Target (a DUF6602 domain-containing protein, possibly just one domain of it): MDSIFNLEEFHKSITGELVSARNRVRNLIGNKNWGEEGRYKEAILRNLIKRFISPRYIVGTGFIVKNVNGKIRCTTQIDILIFDSNYPILFSEGDFYIVTPNSVKAVIEVKTRLRSGDLTEVVEKINEIGSFLEETRMLGKYDPFIGIFSYEGHHSIPSLESNIKDRIINGIKNQCYIDCITLNKDIFIKYPSLEDKFQVYHAKDFSFSFFISNLIKKVMDEPMGDESPTWFPKDKGNTKLFDIDVDI

Starting nanobody: QVQLQESGGGLVQPGGSLTLSCAASGYGFRIKKMGWFRQAPGKENEGVAAIRVPLGATTYADSVKGRFTISRDNAKDTVYLRMNSLKPEDTAIYYCASVVYFPGSDDPDRYWGQGTQVTVSS

Modelled complex:
Amino acid sequence: MDSIFNLEEFHKSITGELVSARNRVRNLIGNKNWGEEGRYKEAILRNLIKRFISPRYIVGTGFIVKNVNGKIRCTTQIDILIFDSNYPILFSEGDFYIVTPNSVKAVIEVKTRLRSGDLTEVVEKINEIGSFLEETRMLGKYDPFIGIFSYEGHHSIPSLESNIKDRIINGIKNQCYIDCITLNKDIFIKYPSLEDKFQVYHAKDFSFSFFISNLIKKVMDEPMGDESPTWFPKDKGNTKLFDIDVDI
Amino acid sequence: QVQLQESGGGLVQPGGSLTLSCAASGYGFRIKKMGWFRQAPGKENEGVAAIRVPLGATTYADSVKGRFTISRDNAKDTVYLRMNSLKPEDTAIYYCASVVYFPGSDDPDRYWGQGTQVTVSS
């Protein structure tokens, strides 16, 4: 017993850490914190991500800009922006950054509570950022990680498919660039690179750790070999609920 | 491994048209993306057009939008670049590229063709 390492409890504790950090703020300033809760939840997740990736990669918030024939185009604001520090930074102040597409390793939209009614808009927004990046990085060997991370959301398994299927599909136009979605600590959604469908899982407290594992793999471009499913499980051993086919 | 074979390059007058093709061959791979780069003398490589599998979404450089069209023959692992309204600035070596996965690997590989010359001049 004393020498046994419990990987399942380690990964569940990642969820616990995120929830505990969020609750700590709520317990202090709860109902009096109008508009600040979203910023705290973003910061909590950013700080957790920093613990798992090389300091070569900067984790912040901000914008991605590019120059197209003398005209500047930019994204909407990005809740979590991860980029390679080996590339020039156009602007930095605190955790706020403005960078160019070739430096970008990940883009994540963060929600406190993702209502099913908002799902189409959120999917469309983050997928458009993926398209923005693809225009500059076409035929790149590695794609950036594109994710939606929600702390809370739809939790009823029997009604899950009818609640999310069409809303996710309607947010996608020509191509899906999204890698992973968490709806809450229990529901994890993945879009594999060579598929035309989302895979929806009942991850039972592993949703956040699976999201982070998929993020780490893509940001660092490092093959973790046979140990990847052991330390940073991506989707193995989960109960798959259903697929969402993406027709164009 | 994967081999890429380009064809269709040549000399053409300004305003003319050419169609490039690129065939991918090999064993056990699945294409993720396929398309074209170009390199003009003294300039850096420029992405021209790409198509993603399986949904077929296309991406174009701004300098070629409306003039170039990329398409794919699913049955043959072949992509085509139809180039219309060619300009002297389009003169370059055009390289086919493909990003692929092999069975059992999460890590993609990228392959290049040998290149085909396109020259636009009177």

The site is mostly loops. The target's stretch from Met138 to Asp143 offers greasy side chains, exposed backbone and charges, with helical Glu134 nearby. Target Gln175 and Tyr177 face the binder's CDR2, while target Ser193 to Asp196 meet all three CDRs. Numbering runs sequentially along each chain rather than following an antibody scheme. All structures and binding outcomes here are predictions, with no affinity measurements behind them.

## Variant 1: position 54

With binder Pro54 to Asn, the nanobody is predicted to bind about as strongly as the starting design. In CDR2, the proline rests against target Glu195 and Asp196. Asn instead hydrogen bonds to the backbone of target Glu195, and its own backbone bonds to target Gln175. Trading packing for polar contacts looks like an even exchange, and Pro54 stays.

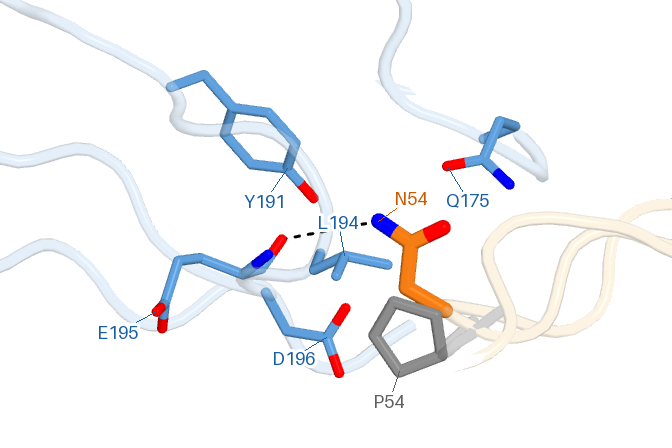
Binder Pro54 to Asn near target Gln175, Glu195 and Asp196, with the old side chain gray, the new one orange and target residues blue. The close-ups each come from a single predicted structure, whose polar contacts are dashed; the text follows the consensus of the predictions, so the two can differ.

## Variant 2: positions 33, 50 and 110

Lys33 to Arg, Ala50 to His and Arg110 to Asp likely make a looser binder. In CDR1, Arg33 keeps the salt bridge to target Asp143 but loses the lysine's contact with Leu139 and its bond to the Gly140 backbone. His50 bonds to target Glu134 while letting go of Leu139, and CDR3's Asp110 moves its backbone partner from target Leu139 to Gly140.

The pose shifts, and binder Lys32 and Arg52 both lose their salt bridges to target Asp143. That may outweigh the new bonds, though no single substitution can be blamed. The starting design stands.

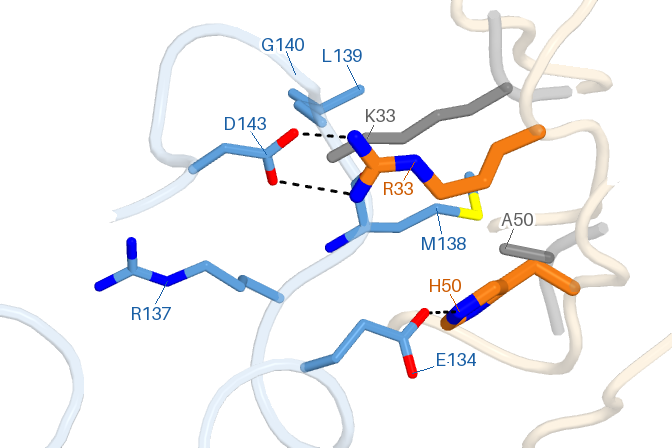
Binder Lys33 to Arg and Ala50 to His, with target Glu134, Met138, Leu139, Gly140 and Asp143.

## Variant 3: position 32

Set against the starting design, Lys32 to Phe comes out ahead in predicted binding. This CDR1 lysine forms a salt bridge with target Asp143 and touches Leu194. Phe gives up the charge and lies against target Asp143, Ser193 and Leu194. Elsewhere, binder Asp107 gains a salt bridge to target Lys217.

Since binder Lys33 and Arg52 already pair with target Asp143, covering surface with a ring is plausibly worth more than another positive charge. This becomes the working design.

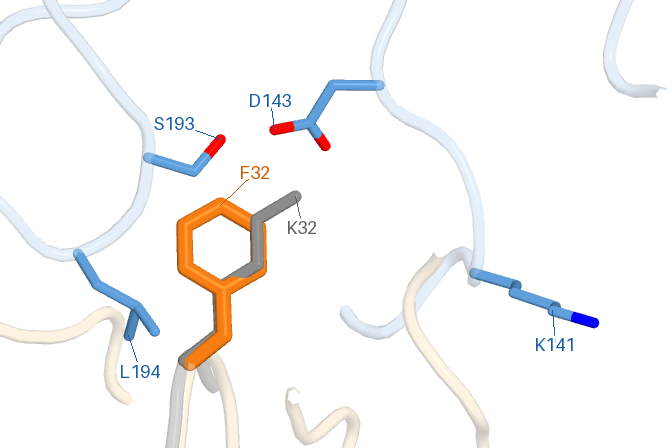
Binder Lys32 to Phe, with target Lys141, Asp143, Ser193 and Leu194.

## Variant 4: positions 33, 101 and 106

With Lys33 to Thr, Tyr101 to Ala and Asp106 to Gln, predicted binding is far weaker than the working design's. No reliable complex emerges, so we can only consider what is removed. Binder Lys33 engages target Leu139, Gly140 and Asp143. In CDR3, Tyr101 bonds to target Ser193 and covers Leu194, and Asp106 pairs with target Lys234. Losing salt bridges and a ring together may simply be too much, and none of this is kept.

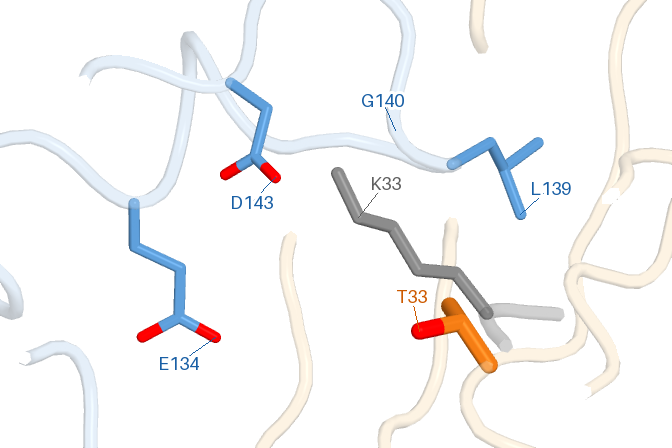
Binder Lys33 to Thr, with target Glu134, Leu139, Gly140 and Asp143.

## Variant 5: positions 31, 54 and 101

Ile31 to Leu, Pro54 to Lys and Tyr101 to Phe are expected to loosen binding. Binder Leu31 loses the isoleucine's faint contact with target Leu194. Lys54 only grazes target Asp196, where proline fitted against Leu194, Glu195 and Asp196. Phe101 keeps target Leu194 but, lacking the hydroxyl, cannot bond to Ser193.

Binder Lys33 also abandons target Gly140 and Asp143 for Glu134. New bonds from binder Arg52 and Thr58 apparently fail to compensate, and the working design is unchanged.

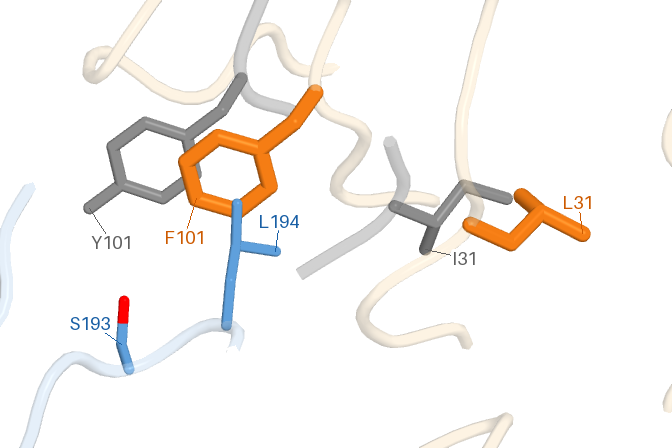
Binder Tyr101 to Phe and Ile31 to Leu, with target Ser193 and Leu194.

## Variant 6: positions 30, 33 and 110

The variant carrying Arg30 to Tyr, Lys33 to Asn and Arg110 to Ser is far inferior in predicted binding, and cannot be placed on the target with confidence. In the working design, binder Arg30 leans on target Leu194, while Lys33 and Arg110 hold the backbone of target Gly140 and Leu139, respectively. Asn33 is shorter and cannot form the salt bridge to target Asp143. That is a plausible cause, but it is not isolated. The variant is dropped.

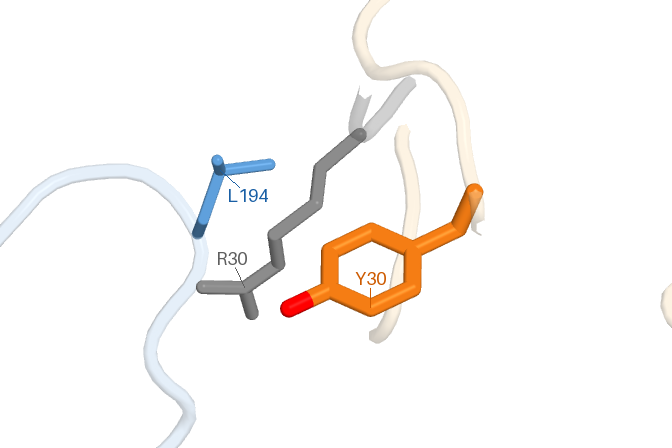
Binder Arg30 to Tyr beside target Leu194, with the variant laid onto the earlier design's pose.

## Variant 7: position 110

With Arg110 to Ala alone, the binder is predicted to hold about as well as the working design. The hydrogen bond to the backbone of target Leu139 goes, while contact with target Lys141 remains. The bond may be worth little, or its loss may be offset by removing a positive charge beside a lysine. Arg110 stays for now.

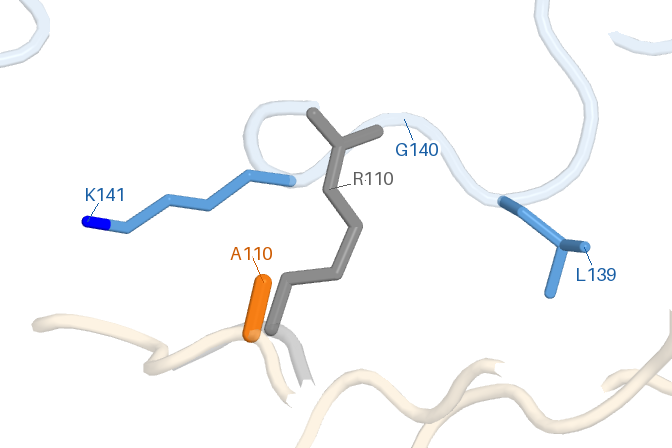
Binder Arg110 to Ala, with target Leu139, Gly140 and Lys141.

## Variant 8: positions 32, 55 and 99

Phe32 to Glu, Leu55 to Asn and Val99 to Pro likely give a far looser binder, with no dependable pose. Binder Glu32 would put a negative charge where the ring meets target Asp143. Asn55 removes the leucine lying against target Gln175 and Ile248. Pro99 replaces a valine that touches target Lys141 and could distort CDR3. Any of these might contribute, and all are discarded.

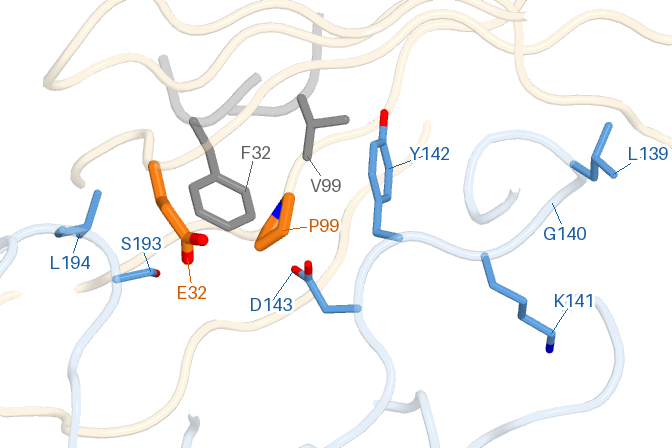
Binder Phe32 to Glu and Val99 to Pro, with target Lys141, Asp143, Ser193 and Leu194.

## Variant 9: positions 55, 109 and 110

Combining Leu55 to Ser, Asp109 to Asn and Arg110 to Ala gives predicted binding superior to the working design's. In CDR2, Ser55 trades packing against target Gln175 and Ile248 for a hydrogen bond to Gln175, a natural partner for a small polar group. Binder Asn109 only brushes target Lys141, as Asp did, and Ala110 keeps its contact with that lysine.

Binder Phe32, Phe37 and Pro54 each lose some packing, so the contacts only partly explain the gain. Ala110 was neutral alone, which points toward Ser55, Asn109 or the combination. All three enter the working design.

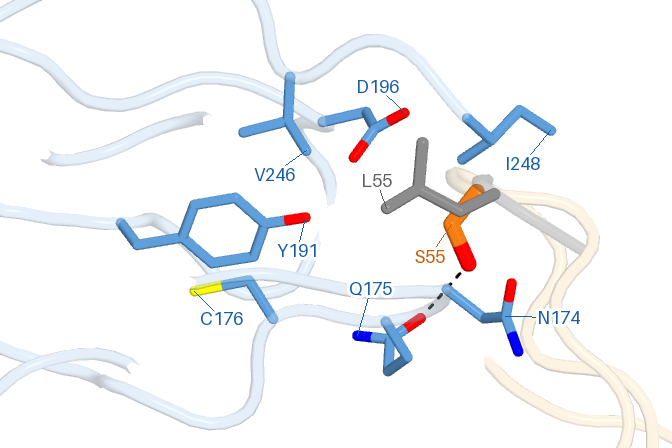
Binder Leu55 to Ser, with target Asn174, Gln175, Asp196 and Ile248.

## Variant 10: positions 30, 99 and 109

With Arg30 to Phe, Val99 to Asn and Asn109 to Gly, modelled binding is far weaker and the binder finds no trustworthy position. Phe30 cannot replace the arginine's hydrogen bond to the backbone of target Leu194. Asn99 puts a polar group where valine meets target Lys141, and Gly109 may make CDR3 floppier. Their effects cannot be separated, and none is kept.

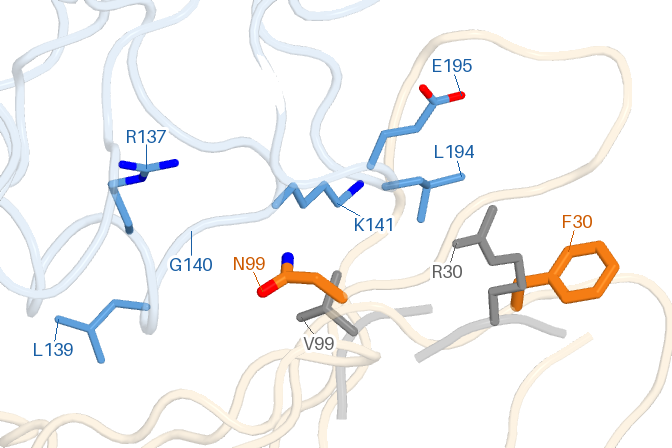
Binder Arg30 to Phe and Val99 to Asn, with target Leu139, Lys141 and Leu194.

## Variant 11: positions 32, 50 and 107

Phe32 to Tyr, Ala50 to Gln and Asp107 to Glu likely make a tighter binder. Tyr32 keeps the ring against target Ser193 and Leu194, regains contact with Asp143 and hydrogen bonds to it. In CDR2, Gln50 keeps alanine's contacts with target Met138 and Leu139 while bonding to Glu134 and the Leu139 backbone.

In CDR3, Asp107 has no persistent contact at this stage, whereas the longer Glu bonds to target Tyr142, rests against it and pairs with Lys217. Each substitution adds polar contacts without sacrificing packing, so the credit may be shared. This is the new working design.

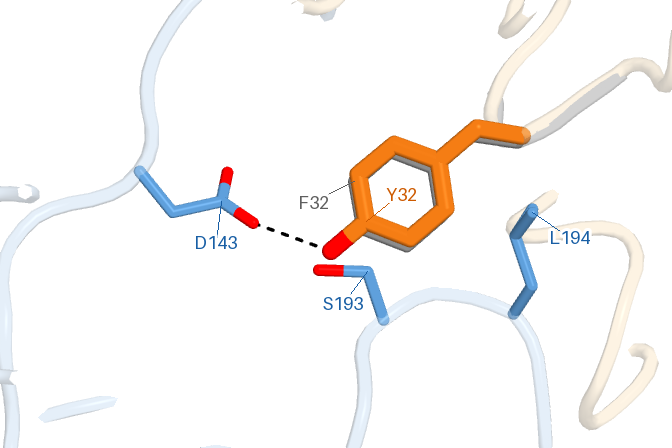
Binder Phe32 to Tyr, with target Asp143, Ser193 and Leu194.

## Variant 12: positions 101, 109 and 110

The variant with Tyr101 to Phe, Asn109 to Tyr and Ala110 to Gly falls far behind in predicted binding. Binder Phe101 covers target Ser193 and Leu194 just as Tyr now does, and Tyr109 still only skims target Lys141. Gly110 loses its contact with that lysine, and binder Pro54, Ser55 and Ala57 shed some packing. These modest changes hardly explain so large a drop, though glycine may destabilize CDR3. The working design stays.

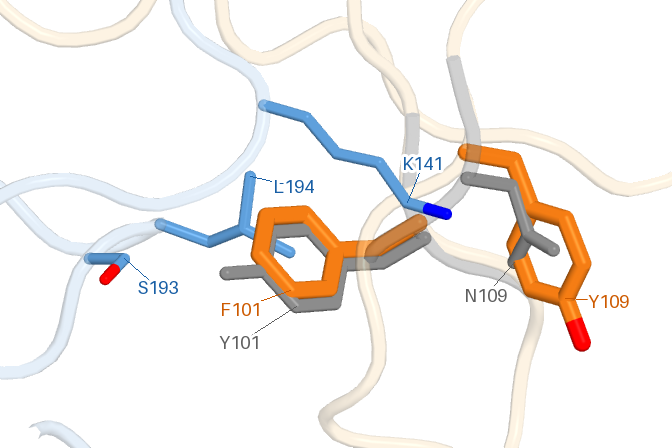
Binder Tyr101 to Phe and Asn109 to Tyr, with target Lys141, Ser193 and Leu194.

## Variant 13: position 30

With Arg30 to Tyr, predicted binding is about as strong as the working design's. Binder Arg30 touches target Leu194 and bonds to its backbone, while Tyr makes no lasting contact. The arginine therefore seems dispensable here, which hints that variant 6 suffered from its other substitutions. With nothing gained, Arg30 remains.

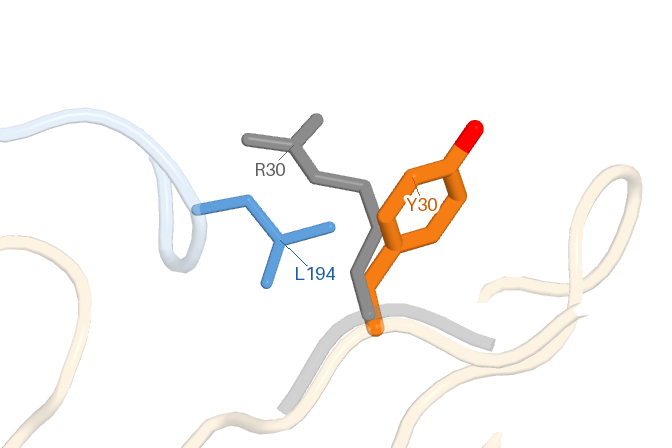
Binder Arg30 to Tyr, beside target Leu194.

## Variant 14: positions 50, 54 and 110

Gln50 to Ala, Pro54 to Asn and Ala110 to Leu are predicted to loosen binding greatly. Binder Ala50 loses the bonds to target Glu134 and Leu139 and scarcely reaches Met138 or Leu139. Asn54 makes only glancing contact with target Leu194 and Asp196, while Leu110 still meets target Lys141. Binder Lys33 gives up the target Gly140 backbone and picks up Glu134.

Asn54 was neutral in an earlier background, so losing Gln50 is a reasonable suspect, though unproven. The variant is not kept.

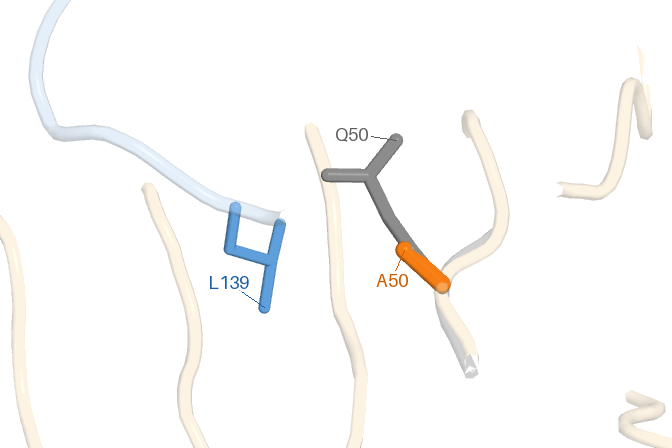
Binder Gln50 to Ala beside target Leu139, with the old binder laid onto the new pose.

## What the target wants

The best design is variant 11, which has a confidently modelled interface and is predicted to bind far better than the start. Its net substitutions are Lys32 to Tyr, Ala50 to Gln, Leu55 to Ser, Asp107 to Glu, Asp109 to Asn and Arg110 to Ala.

Final sequence: QVQLQESGGGLVQPGGSLTLSCAASGYGFRIYKMGWFRQAPGKENEGVAQIRVPSGATTYADSVKGRFTISRDNAKDTVYLRMNSLKPEDTAIYYCASVVYFPGSDEPNAYWGQGTQVTVSS

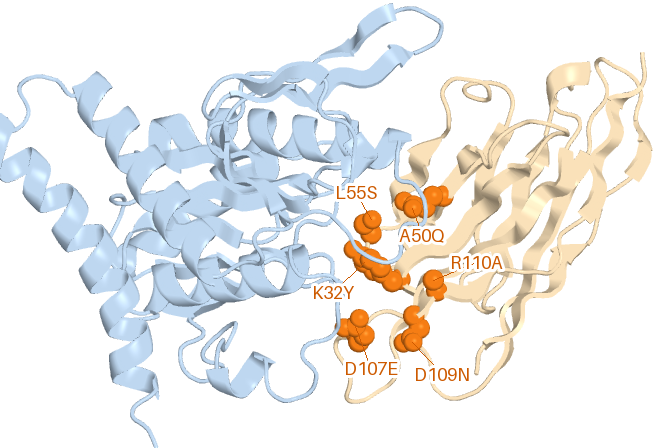
The final complex, with the target pale blue, the binder pale orange and side chains that differ from the start as orange spheres.

The predictions favor an aromatic ring at binder position 32, against target Asp143, Ser193 and Leu194. This is the only gain traced to a single substitution. They also favor keeping binder Lys33 and Arg52 to pair with target Asp143 and Glu134, Tyr101 over target Leu194, Val99 against target Lys141, and Asp106 opposite target Lys234.

As parts of successful combinations, the models favor Gln at binder position 50 to reach target Glu134 and the Leu139 backbone, Ser at 55 for target Gln175, and Glu at 107 for target Tyr142 and Lys217. Binder positions 30, 54 and 110 each tolerate the one substitution tried alone.

The things to avoid are replacing binder Lys33, Val99 or Tyr101, putting an acid at 32, and putting glycine at 109 or 110. Every variant doing so is predicted to bind more weakly, although each carries other substitutions too.